# Antibody substitutions against a DUF192 domain

The target is a DUF192 domain-containing protein from Chloroflexota.

Target sequence: MVRVGSLDFPVETAVKADDRIRGLSGRASLDAGTGMLFIFEKAERLRFWMREMEIPLDMVWISEDCRVVDVSENVPFPDPETSLEDLPRYAPESPAKYVLEINGGEAADLGLGVGDEVEFLNAIAGRFDC

Starting antibody Fv, numbered sequentially along each chain: VH: DVQLQESGPSLVKPSQTLSLTCSVTGDSISNDYWSWIRKFPGNRLEYMGYVYNPRNKKYNPSLKSRISITRDTSKNQYYLDLNSVTTEDTATYYCANYRFFYWGQGTLVTVSA VL: DIVLTQSPATLSVTPGNSVSLSCRASQSVLQFFHWYQQKSHESPRLLIKYTNRRASGIPSRFRGRGRGTRFRLSINSVETEDFGMYFCQQLFGGLSTFGGGTKLEIK

The predicted pose of the binder on its target:
Amino acid sequence: MVRVGSLDFPVETAVKADDRIRGLSGRASLDAGTGMLFIFEKAERLRFWMREMEIPLDMVWISEDCRVVDVSENVPFPDPETSLEDLPRYAPESPAKYVLEINGGEAADLGLGVGDEVEFLNAIAGRFDC
Amino acid sequence: DVQLQESGPSLVKPSQTLSLTCSVTGDSISNDYWSWIRKFPGNRLEYMGYVYNPRNKKYNPSLKSRISITRDTSKNQYYLDLNSVTTEDTATYYCANYRFFYWGQGTLVTVSA
Amino acid sequence: DIVLTQSPATLSVTPGNSVSLSCRASQSVLQFFHWYQQKSHESPRLLIKYTNRRASGIPSRFRGRGRGTRFRLSINSVETEDFGMYFCQQLFGGLSTFGGGTKLEIK
């Protein structure tokens, strides 16, 4: 469970490199109100893409201080014919250690934004630095 | 401004297939979630399911063997097919946008011999 | 299936008074909870989205609160235009469900 401000999201976690690379690729859907939390070892200016994605996503960029530092809203999934070299890259304005991916448009619908506090709850409570 | 309009028969015989069309104006259906909802006599609402694209759709489990929701982006329409209807399927049927909460005006379908 | 139980089934009120409608979910739906109004011969009208966010054009006398399994809709100083049916809806996970409704009628 990831809490952002007063909003709670059940998540799958992507901690290992294999899991982070795979992410949500090839999934036809993501249940409303759920997401995937990507966990990195250190904060950096991460670069994400939508390789093999079939749904639009919001990318919520979270600092090591457990705050939302950027939101890439309603990121479109690519044409299946787009080459790997031509895929757009998405990055936060500030270093991030975590990325929460949720359905495209949900961040705006819920009023989730930069500066919101982030807390990890339940199965991930106390396992990482949030 | 997005508008939704249901169309189709008002009377269907038992065991037949109920087929409805939702016509959408003011936006393209290719970038959103489109649903069917019905209201029974006595004011009970039931969510029937949605379609986003052929690989991203879900149906109410109580209907899953009987229901199909499809779309035609060239006509900006999406459709409900409900097989093997009974008198218990008598309801007002609404098309609706799943995420932005737009609703059609509804169409009453009576299932009667 | 997440069952939503609305109470009361009918609520009679004199215009100018305030009311509160309840909806309880059989399991947590977090903040993914909405309220609709439906008047006779009309489509449902969204009042409150995501527990407490008023939809565009909805008067401030409508307020939502709750989280998890318990939700309330408050209407301060009920006006004659507010009479009709009220439905709660959850939109958590893959499929939505609705409550059985509360009829708000003039006393």
């Amino acid at each position: 469970m990831v809490r952002v401000g007063s909003l709670d999201f059940p998540v799958e976690t992507a901690v290992k490199a294999d899991d982070r690379i795979r992410g949500l690729s090839g999934r036809a859907s993501l249940d409303a109100g759920t997401g995937m939390l990507f966990i990195f070892e250190k904060a950096e200016r991460l670069r994400f893409w939508m390789r093999e994605m079939e749904i639009p996503l919001d990318m919520v960029w979270i600092s090591e201080d457990c705050r939302v530092v950027d939101v890439s809203e309603n990121v479109p999934f690519p044409d299946p014919e787009t080459s790997l070299e031509d895929l757009p890259r998405y990055a936060p304005e500030s270093p991030a250690k975590y990325v929460l991916e949720i359905n495209g448009g949900e961040a705006a619908d819920l009023g989730l934004g930069v500066g919101d506090e982030v807390e990890f709850l339940n199965a991930i409570a106390g396992r990482f630095d949030c | 401004d997005v508008q939704l309009q249901e169309s189709g028969p008002s009377l269907v015989k038992p065991s037949q297939t109920l087929s409805l069309t939702c016509s959408v104006t003011g936006d393209s259906i290719s970038n959103d979630y489109w649903s069917w909802i019905r209201k029974f006599p006595g004011n009970r609402l039931e969510y029937m399911g949605y379609v986003y694209n052929p690989r991203n759709k879900k149906y109410n489990p109580s209907l899953k063997s009987r229901i199909s929701i499809t779309r035609d982006t060239s006509k900006n329409q999406y459709y409900l097919d409900l097989n093997s209807v009974t008198t218990e399927d008598t309801a007002t049927y609404y098309c609706a946008n799943y995420r932005f909460f737009y609703w059609g005006q509804g169409t009453l379908v009576t299932v009667s011999a | 299936d997440i069952v939503l139980t609305q109470s009361p089934a009918t609520l009679s009120v004199t215009p100018g008074n305030s009311v509160s409608l309840s909806c309880r979910a059989s399991q947590s739906v977090l903040q993914f909870f909405h309220w609709y109004q439906q008047k006779s011969h009309e489509s449902p009208r969204l009042l409150i989205k995501y527990t407490n966010r008023r939809a565009s054009g909805i008067p401030s006398r409508f307020r939502g609160r709750g989280r998890g399994t318990r939700f309330r809709l408050s209407i301060n100083s009920v006006e004659t235009e507010d009479f009709g049916m009220y439905f709660c809806q959850q939109l958590f996970g893959g499929l939505s469900t609705f409550g059985g409704g509360t009829k708000l009628e003039i006393k």

All structures and outcomes here come from comparing computed predictions, not from measurement.

## 1. Light-chain L91F

Problem: Light-chain L91, in CDR-L3, only grazes target A32. Is L91F bad news for predicted binding?

Solution: Yes, it suffers greatly. The mutant cannot be placed on the target with confidence. The aromatic ring may be too bulky for this spot.

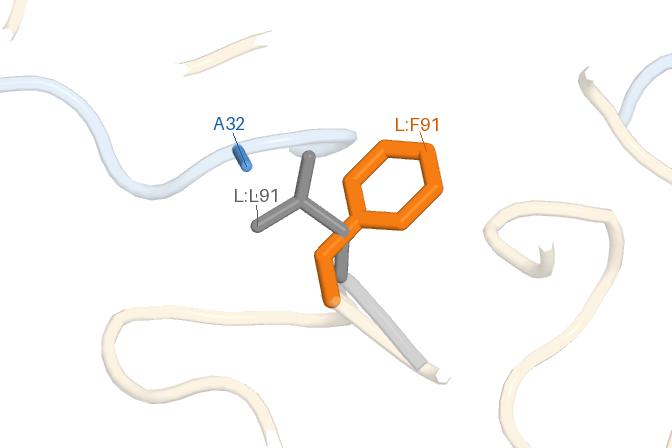
Light-chain L91F near target A32, with the old side chain gray, the new one orange and the target blue. Each close-up shows one of several predicted models, with close polar atoms joined by dashes; some don't hold up in repeat predictions, and the text doesn't count them.

## 2. Heavy-chain N56T

Problem: Heavy-chain N56, in CDR-H2, hydrogen-bonds to the backbone of target A28 and rests against A28 and S29. Is N56T worth pursuing?

Solution: No, it is predicted to bind far worse, and no reliable binding mode emerges. Shorter, branched threonine probably cannot match asparagine's fit against this target loop.

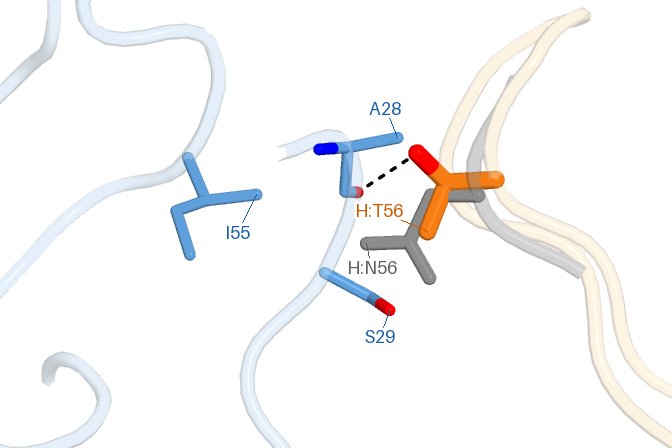
Heavy-chain N56T beside target A28, S29 and I55.

## 3. Heavy-chain K58N

Problem: Heavy-chain K58, in CDR-H2, forms a salt bridge with target D31. Tighter or looser binding after K58N?

Solution: Looser, in the prediction. Asparagine makes no lasting contact with the target, probably because it lacks lysine's reach and positive charge.

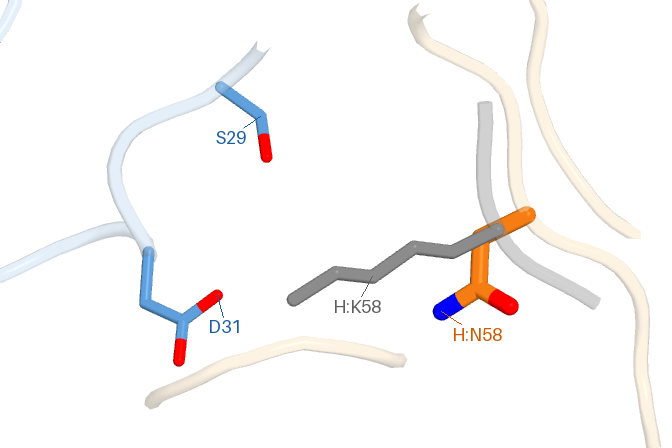
Heavy-chain K58N beside target S29 and D31.

## 4. Heavy-chain K58E

Problem: K58E reverses the charge of the heavy-chain lysine paired with target D31. With this as the only difference from the parent sequence, does predicted binding stay the same?

Solution: No, it falls sharply, and the mutant's placement is uncertain. Glutamate likely repels D31, which would explain why it costs more than neutral asparagine.

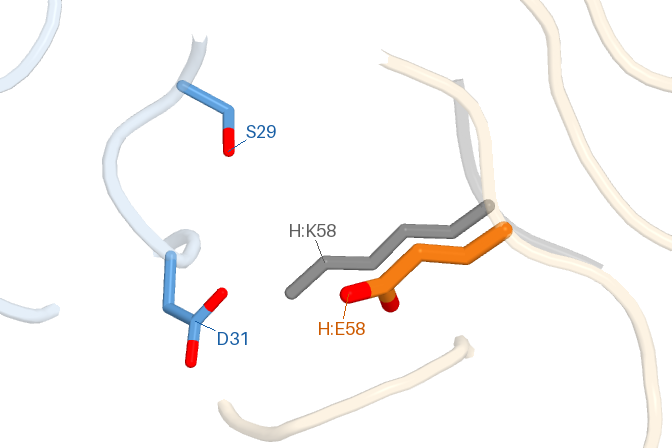
Heavy-chain K58E overlaid on the parent's pose, with target S29 and D31.

## 5. Light-chain L91N

Problem: L91N puts a polar amide in place of the light-chain leucine that brushes target A32. Keep or toss?

Solution: Keep; predicted binding improves, and this mutant becomes the parent sequence. Asparagine also only brushes A32, so the contacts do not explain the gain. Given the phenylalanine result, a compact side chain may suit the loop better.

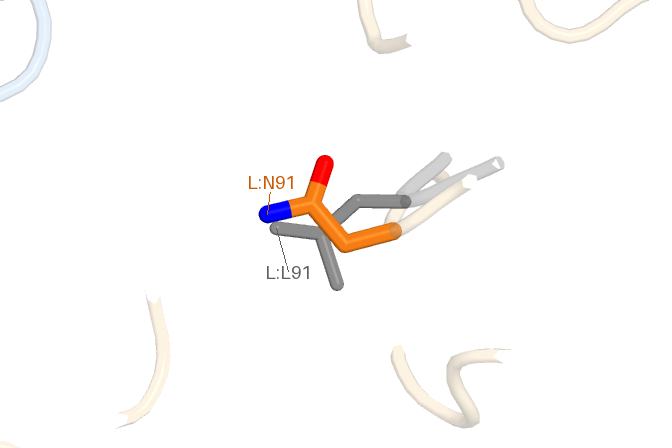
Light-chain L91N, with no target residue close enough to be drawn.

## 6. Light-chain F32M

Problem: In the current parent, light-chain F32 of CDR-L1 lies against target F9, G33 and L110. Is F32M bad news for predicted binding?

Solution: No, good news: it rises, and F32M joins L91N in the parent sequence. Methionine gives up target F9 and L110, keeps G33 and adds A32. Its flexible side chain may follow this loop of small residues better than a rigid ring does.

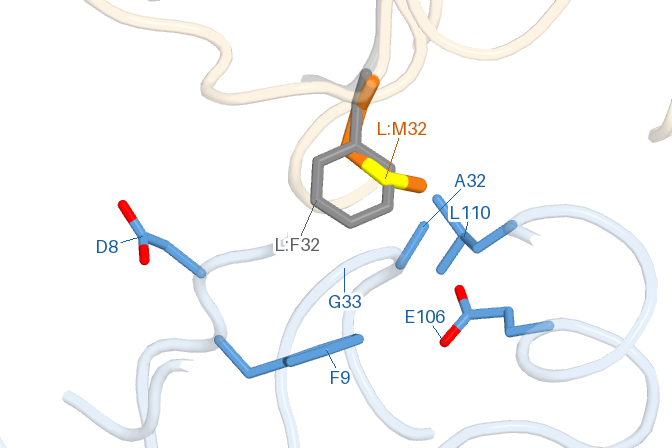
Light-chain F32M among target D8, F9, A32, G33, E106 and L110.

## 7. Heavy-chain N56L

Problem: Heavy-chain N56 contacts target A28 and S29, with a hydrogen bond to the A28 backbone. Is N56L, similar in shape but nonpolar, worth pursuing?

Solution: No, predicted binding is much weaker. Leucine touches only S29 and cannot form the hydrogen bond. Heavy-chain K58 also loses its salt bridge to target D31, and heavy-chain R99 its packing against target D109. The asparagine may therefore help seat the wider interface.

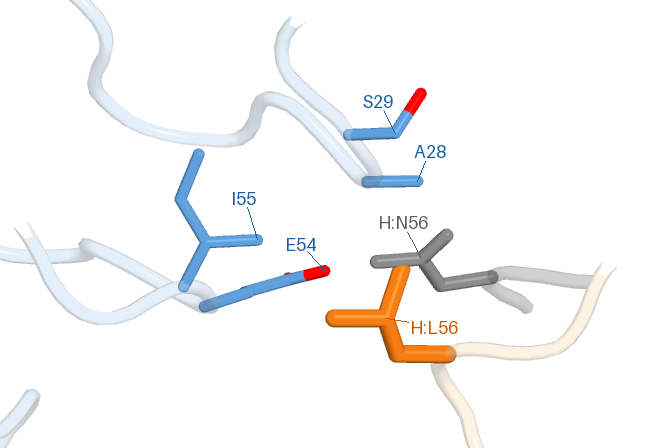
Heavy-chain N56L beside target A28, S29, E54 and I55.

## 8. Heavy-chain R99K

Problem: Heavy-chain R99, in CDR-H3, leans on target D109, a helix residue, and forms a salt bridge with it. Tighter or looser after R99K?

Solution: Neither, really: predicted binding is about the same, and the parent keeps arginine. Lysine loses the packing but retains the salt bridge, suggesting that the charge pair matters most.

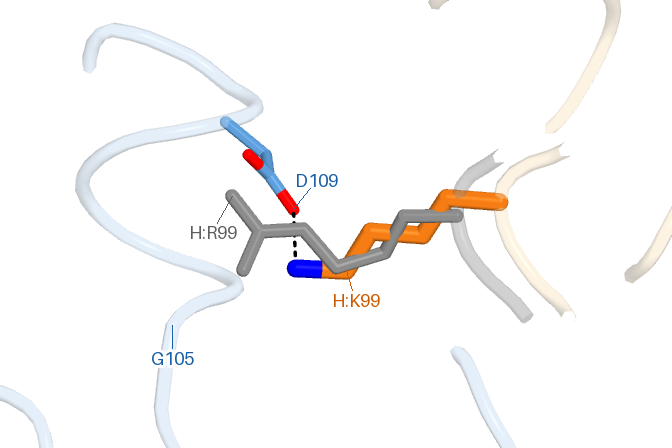
Heavy-chain R99K beside target G105 and D109.

## 9. Light-chain Y50I

Problem: Light-chain Y50, in CDR-L2, covers target D109 and L110. If Y50I is the only change to the parent sequence, does predicted binding hold steady?

Solution: No, it decreases. Isoleucine reaches only L110, so tyrosine's broad ring probably spans this helix better. Hydrogen bonds gained from heavy-chain R99 and light-chain R67 to the target backbone, at G104 and S6 respectively, do not compensate.

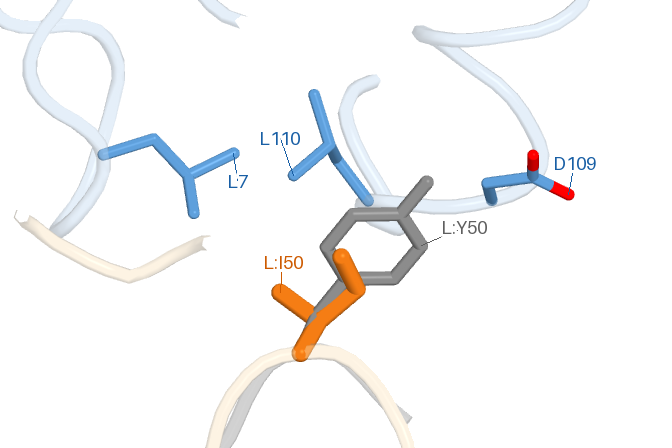
Light-chain Y50I beside target L7, D109 and L110.

## 10. Heavy-chain R99N

Problem: R99N puts a short, neutral side chain where heavy-chain arginine pairs with target D109. Keep or toss?

Solution: Toss; predicted binding worsens greatly, with no dependable docking position. Since lysine is tolerated, the likely cause is losing a positive charge that can reach D109.

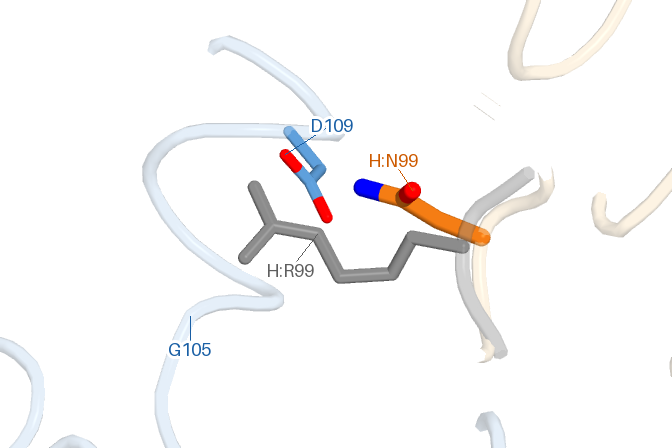
Heavy-chain R99N overlaid on the parent's pose, with target G105 and D109.

## 11. Light-chain Q31K

Problem: Light-chain Q31, in CDR-L1, sits against target L7 and hydrogen-bonds to the backbone of D8, both in a strand. Is Q31K bad news for predicted binding?

Solution: Yes, it drops steeply. Lysine still touches L7, but the hydrogen bond is gone. Glutamine's amide can both donate and accept hydrogen bonds, which likely suits the exposed strand backbone.

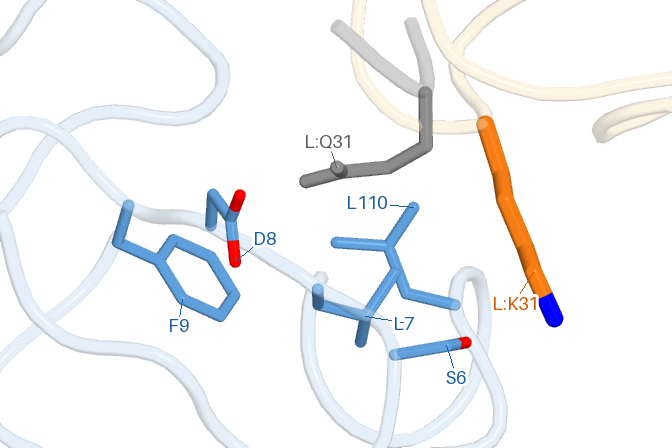
Light-chain Q31K beside target S6, L7, D8, F9 and L110.

## 12. Light-chain Q31Y

Problem: Q31Y places an aromatic ring where light-chain glutamine meets target L7 and bonds to the D8 backbone. Is this mutant worth pursuing?

Solution: No, it is expected to bind far worse. Tyrosine contacts both L7 and D8, and light-chain Y50 gains a hydrogen bond to target D109. As with lysine, however, the D8 backbone bond disappears, and extra contact apparently cannot replace it.

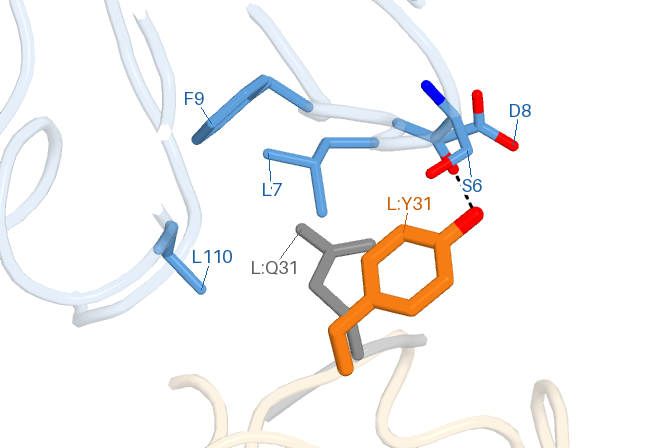
Light-chain Q31Y beside target S6, L7, D8, F9 and L110.

## 13. Heavy-chain N56H

Problem: Heavy-chain N56 bonds to the target A28 backbone and nestles against A28 and S29. Tighter or looser after N56H?

Solution: Much looser, as modelled. Histidine keeps both interactions with A28, leaves S29, and touches and hydrogen-bonds to target E54. These contacts do not readily explain so large a loss. Together with threonine and leucine, the result suggests that the site needs asparagine's size and polarity combined.

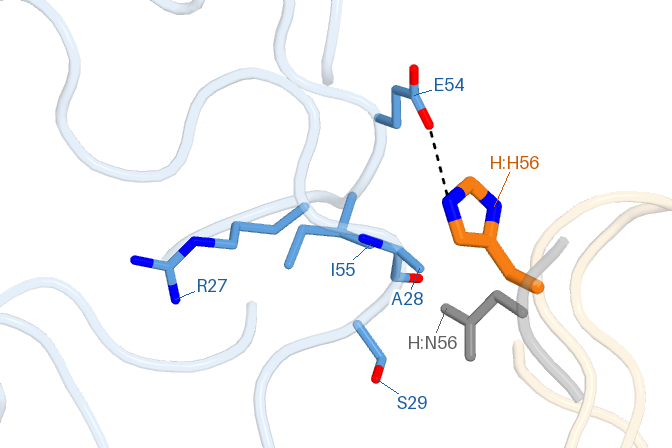
Heavy-chain N56H among target R27, A28, S29, E54 and I55.

## 14. Light-chain F92N

Problem: Light-chain F92, in CDR-L3, presses against target P10 and G33. With F92N alone added to the parent sequence, is predicted binding unchanged?

Solution: No, it decreases greatly, and the model cannot settle on a convincing complex. Proline and glycine offer good surfaces for an aromatic ring, which a small polar amide probably cannot cover.

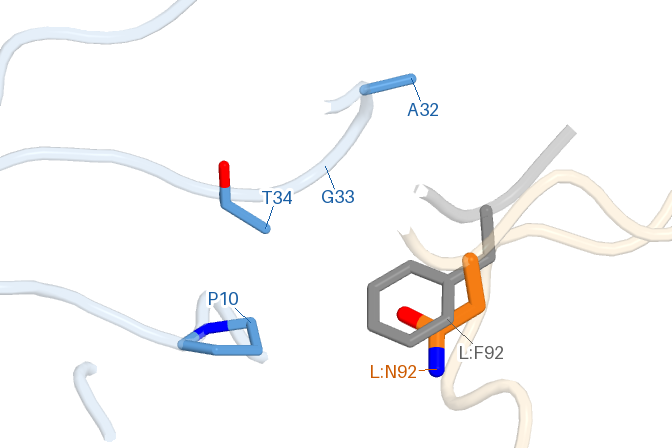
Light-chain F92N beside target P10, A32, G33 and T34.

## 15. Light-chain L30R

Problem: Light-chain L30, in CDR-L1, tucks against target D8 and P10. L30R: keep or toss?

Solution: Toss; predicted binding is far worse, and the mutant has no trustworthy placement. Although D8 is acidic, the spot seems to favor compact hydrophobic packing over a long, charged side chain.

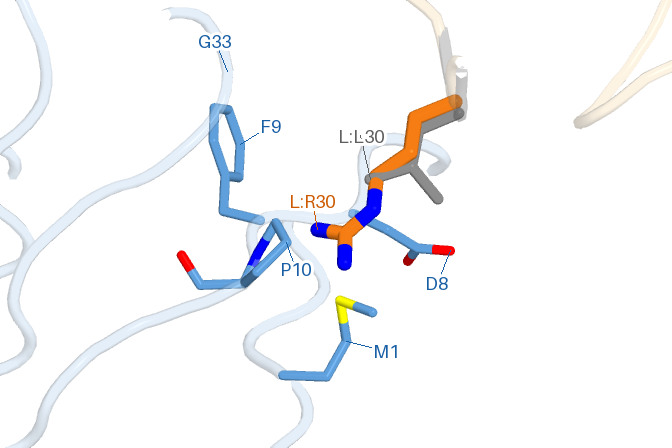
Light-chain L30R overlaid on the parent's pose, with target M1, D8, F9, P10 and G33.

## 16. Heavy-chain R99H

Problem: R99H swaps the heavy-chain arginine that bridges to target D109 for an imidazole ring. Is that bad news for predicted binding?

Solution: Yes, it suffers badly, and the binding mode becomes uncertain. Histidine is shorter and mostly uncharged at neutral pH, so, like asparagine, it probably cannot sustain the salt bridge.

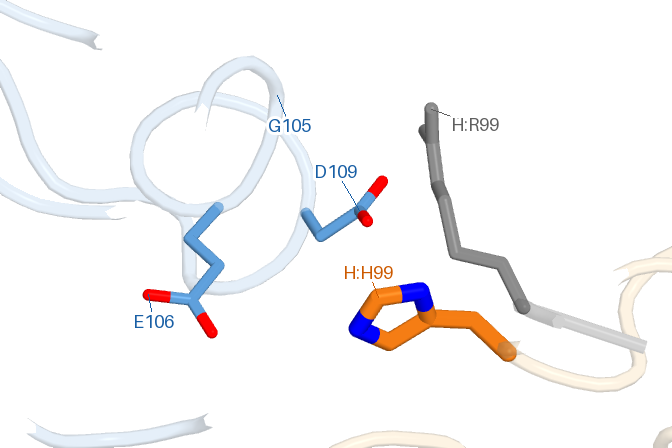
Heavy-chain R99H overlaid on the parent's pose, with target G105, E106 and D109.

## The resulting design

The best design overall carries light-chain F32M/L91N. It is predicted to bind far better than the starting antibody, and its interface is modelled with moderate confidence.

Final sequence: VH: DVQLQESGPSLVKPSQTLSLTCSVTGDSISNDYWSWIRKFPGNRLEYMGYVYNPRNKKYNPSLKSRISITRDTSKNQYYLDLNSVTTEDTATYYCANYRFFYWGQGTLVTVSA VL: DIVLTQSPATLSVTPGNSVSLSCRASQSVLQMFHWYQQKSHESPRLLIKYTNRRASGIPSRFRGRGRGTRFRLSINSVETEDFGMYFCQQNFGGLSTFGGGTKLEIK

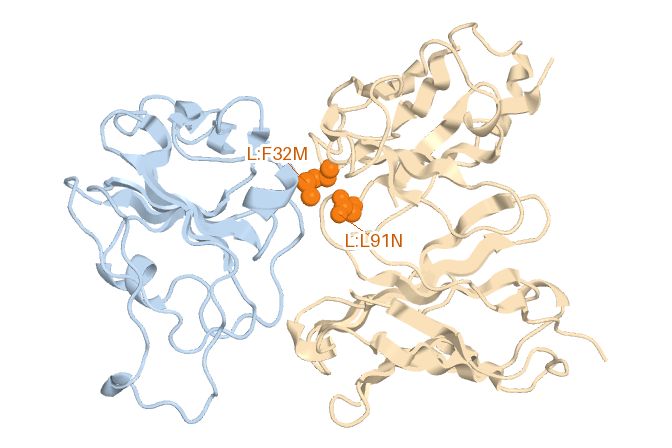
The whole final complex, with the target pale blue, the antibody pale orange and the side chains that differ from the start as orange spheres.

## What this target wants from a binder

The predictions favor long, positive side chains opposite two target aspartates: lysine at heavy-chain 58 for D31, and arginine or lysine at heavy-chain 99 for D109. The shorter, neutral replacements fare worse at both, and charge reversal at 58 is especially costly.

They also favor amides that bond to the target backbone: heavy-chain N56 at A28 and light-chain Q31 at D8. Every substitution tried at either position brings a large predicted loss, even when it adds contacts.

For packing, the modelled preferences are light-chain L30 against target D8 and P10, light-chain F92 against target P10 and G33, and light-chain Y50 across target D109 and L110. In the light chain, avoid arginine at 30, asparagine at 92 and isoleucine at 50.

Near target A32 and G33, the predictions favor less bulk: flexible methionine at light-chain 32 and compact asparagine at light-chain 91, with phenylalanine the poorest option tried at each.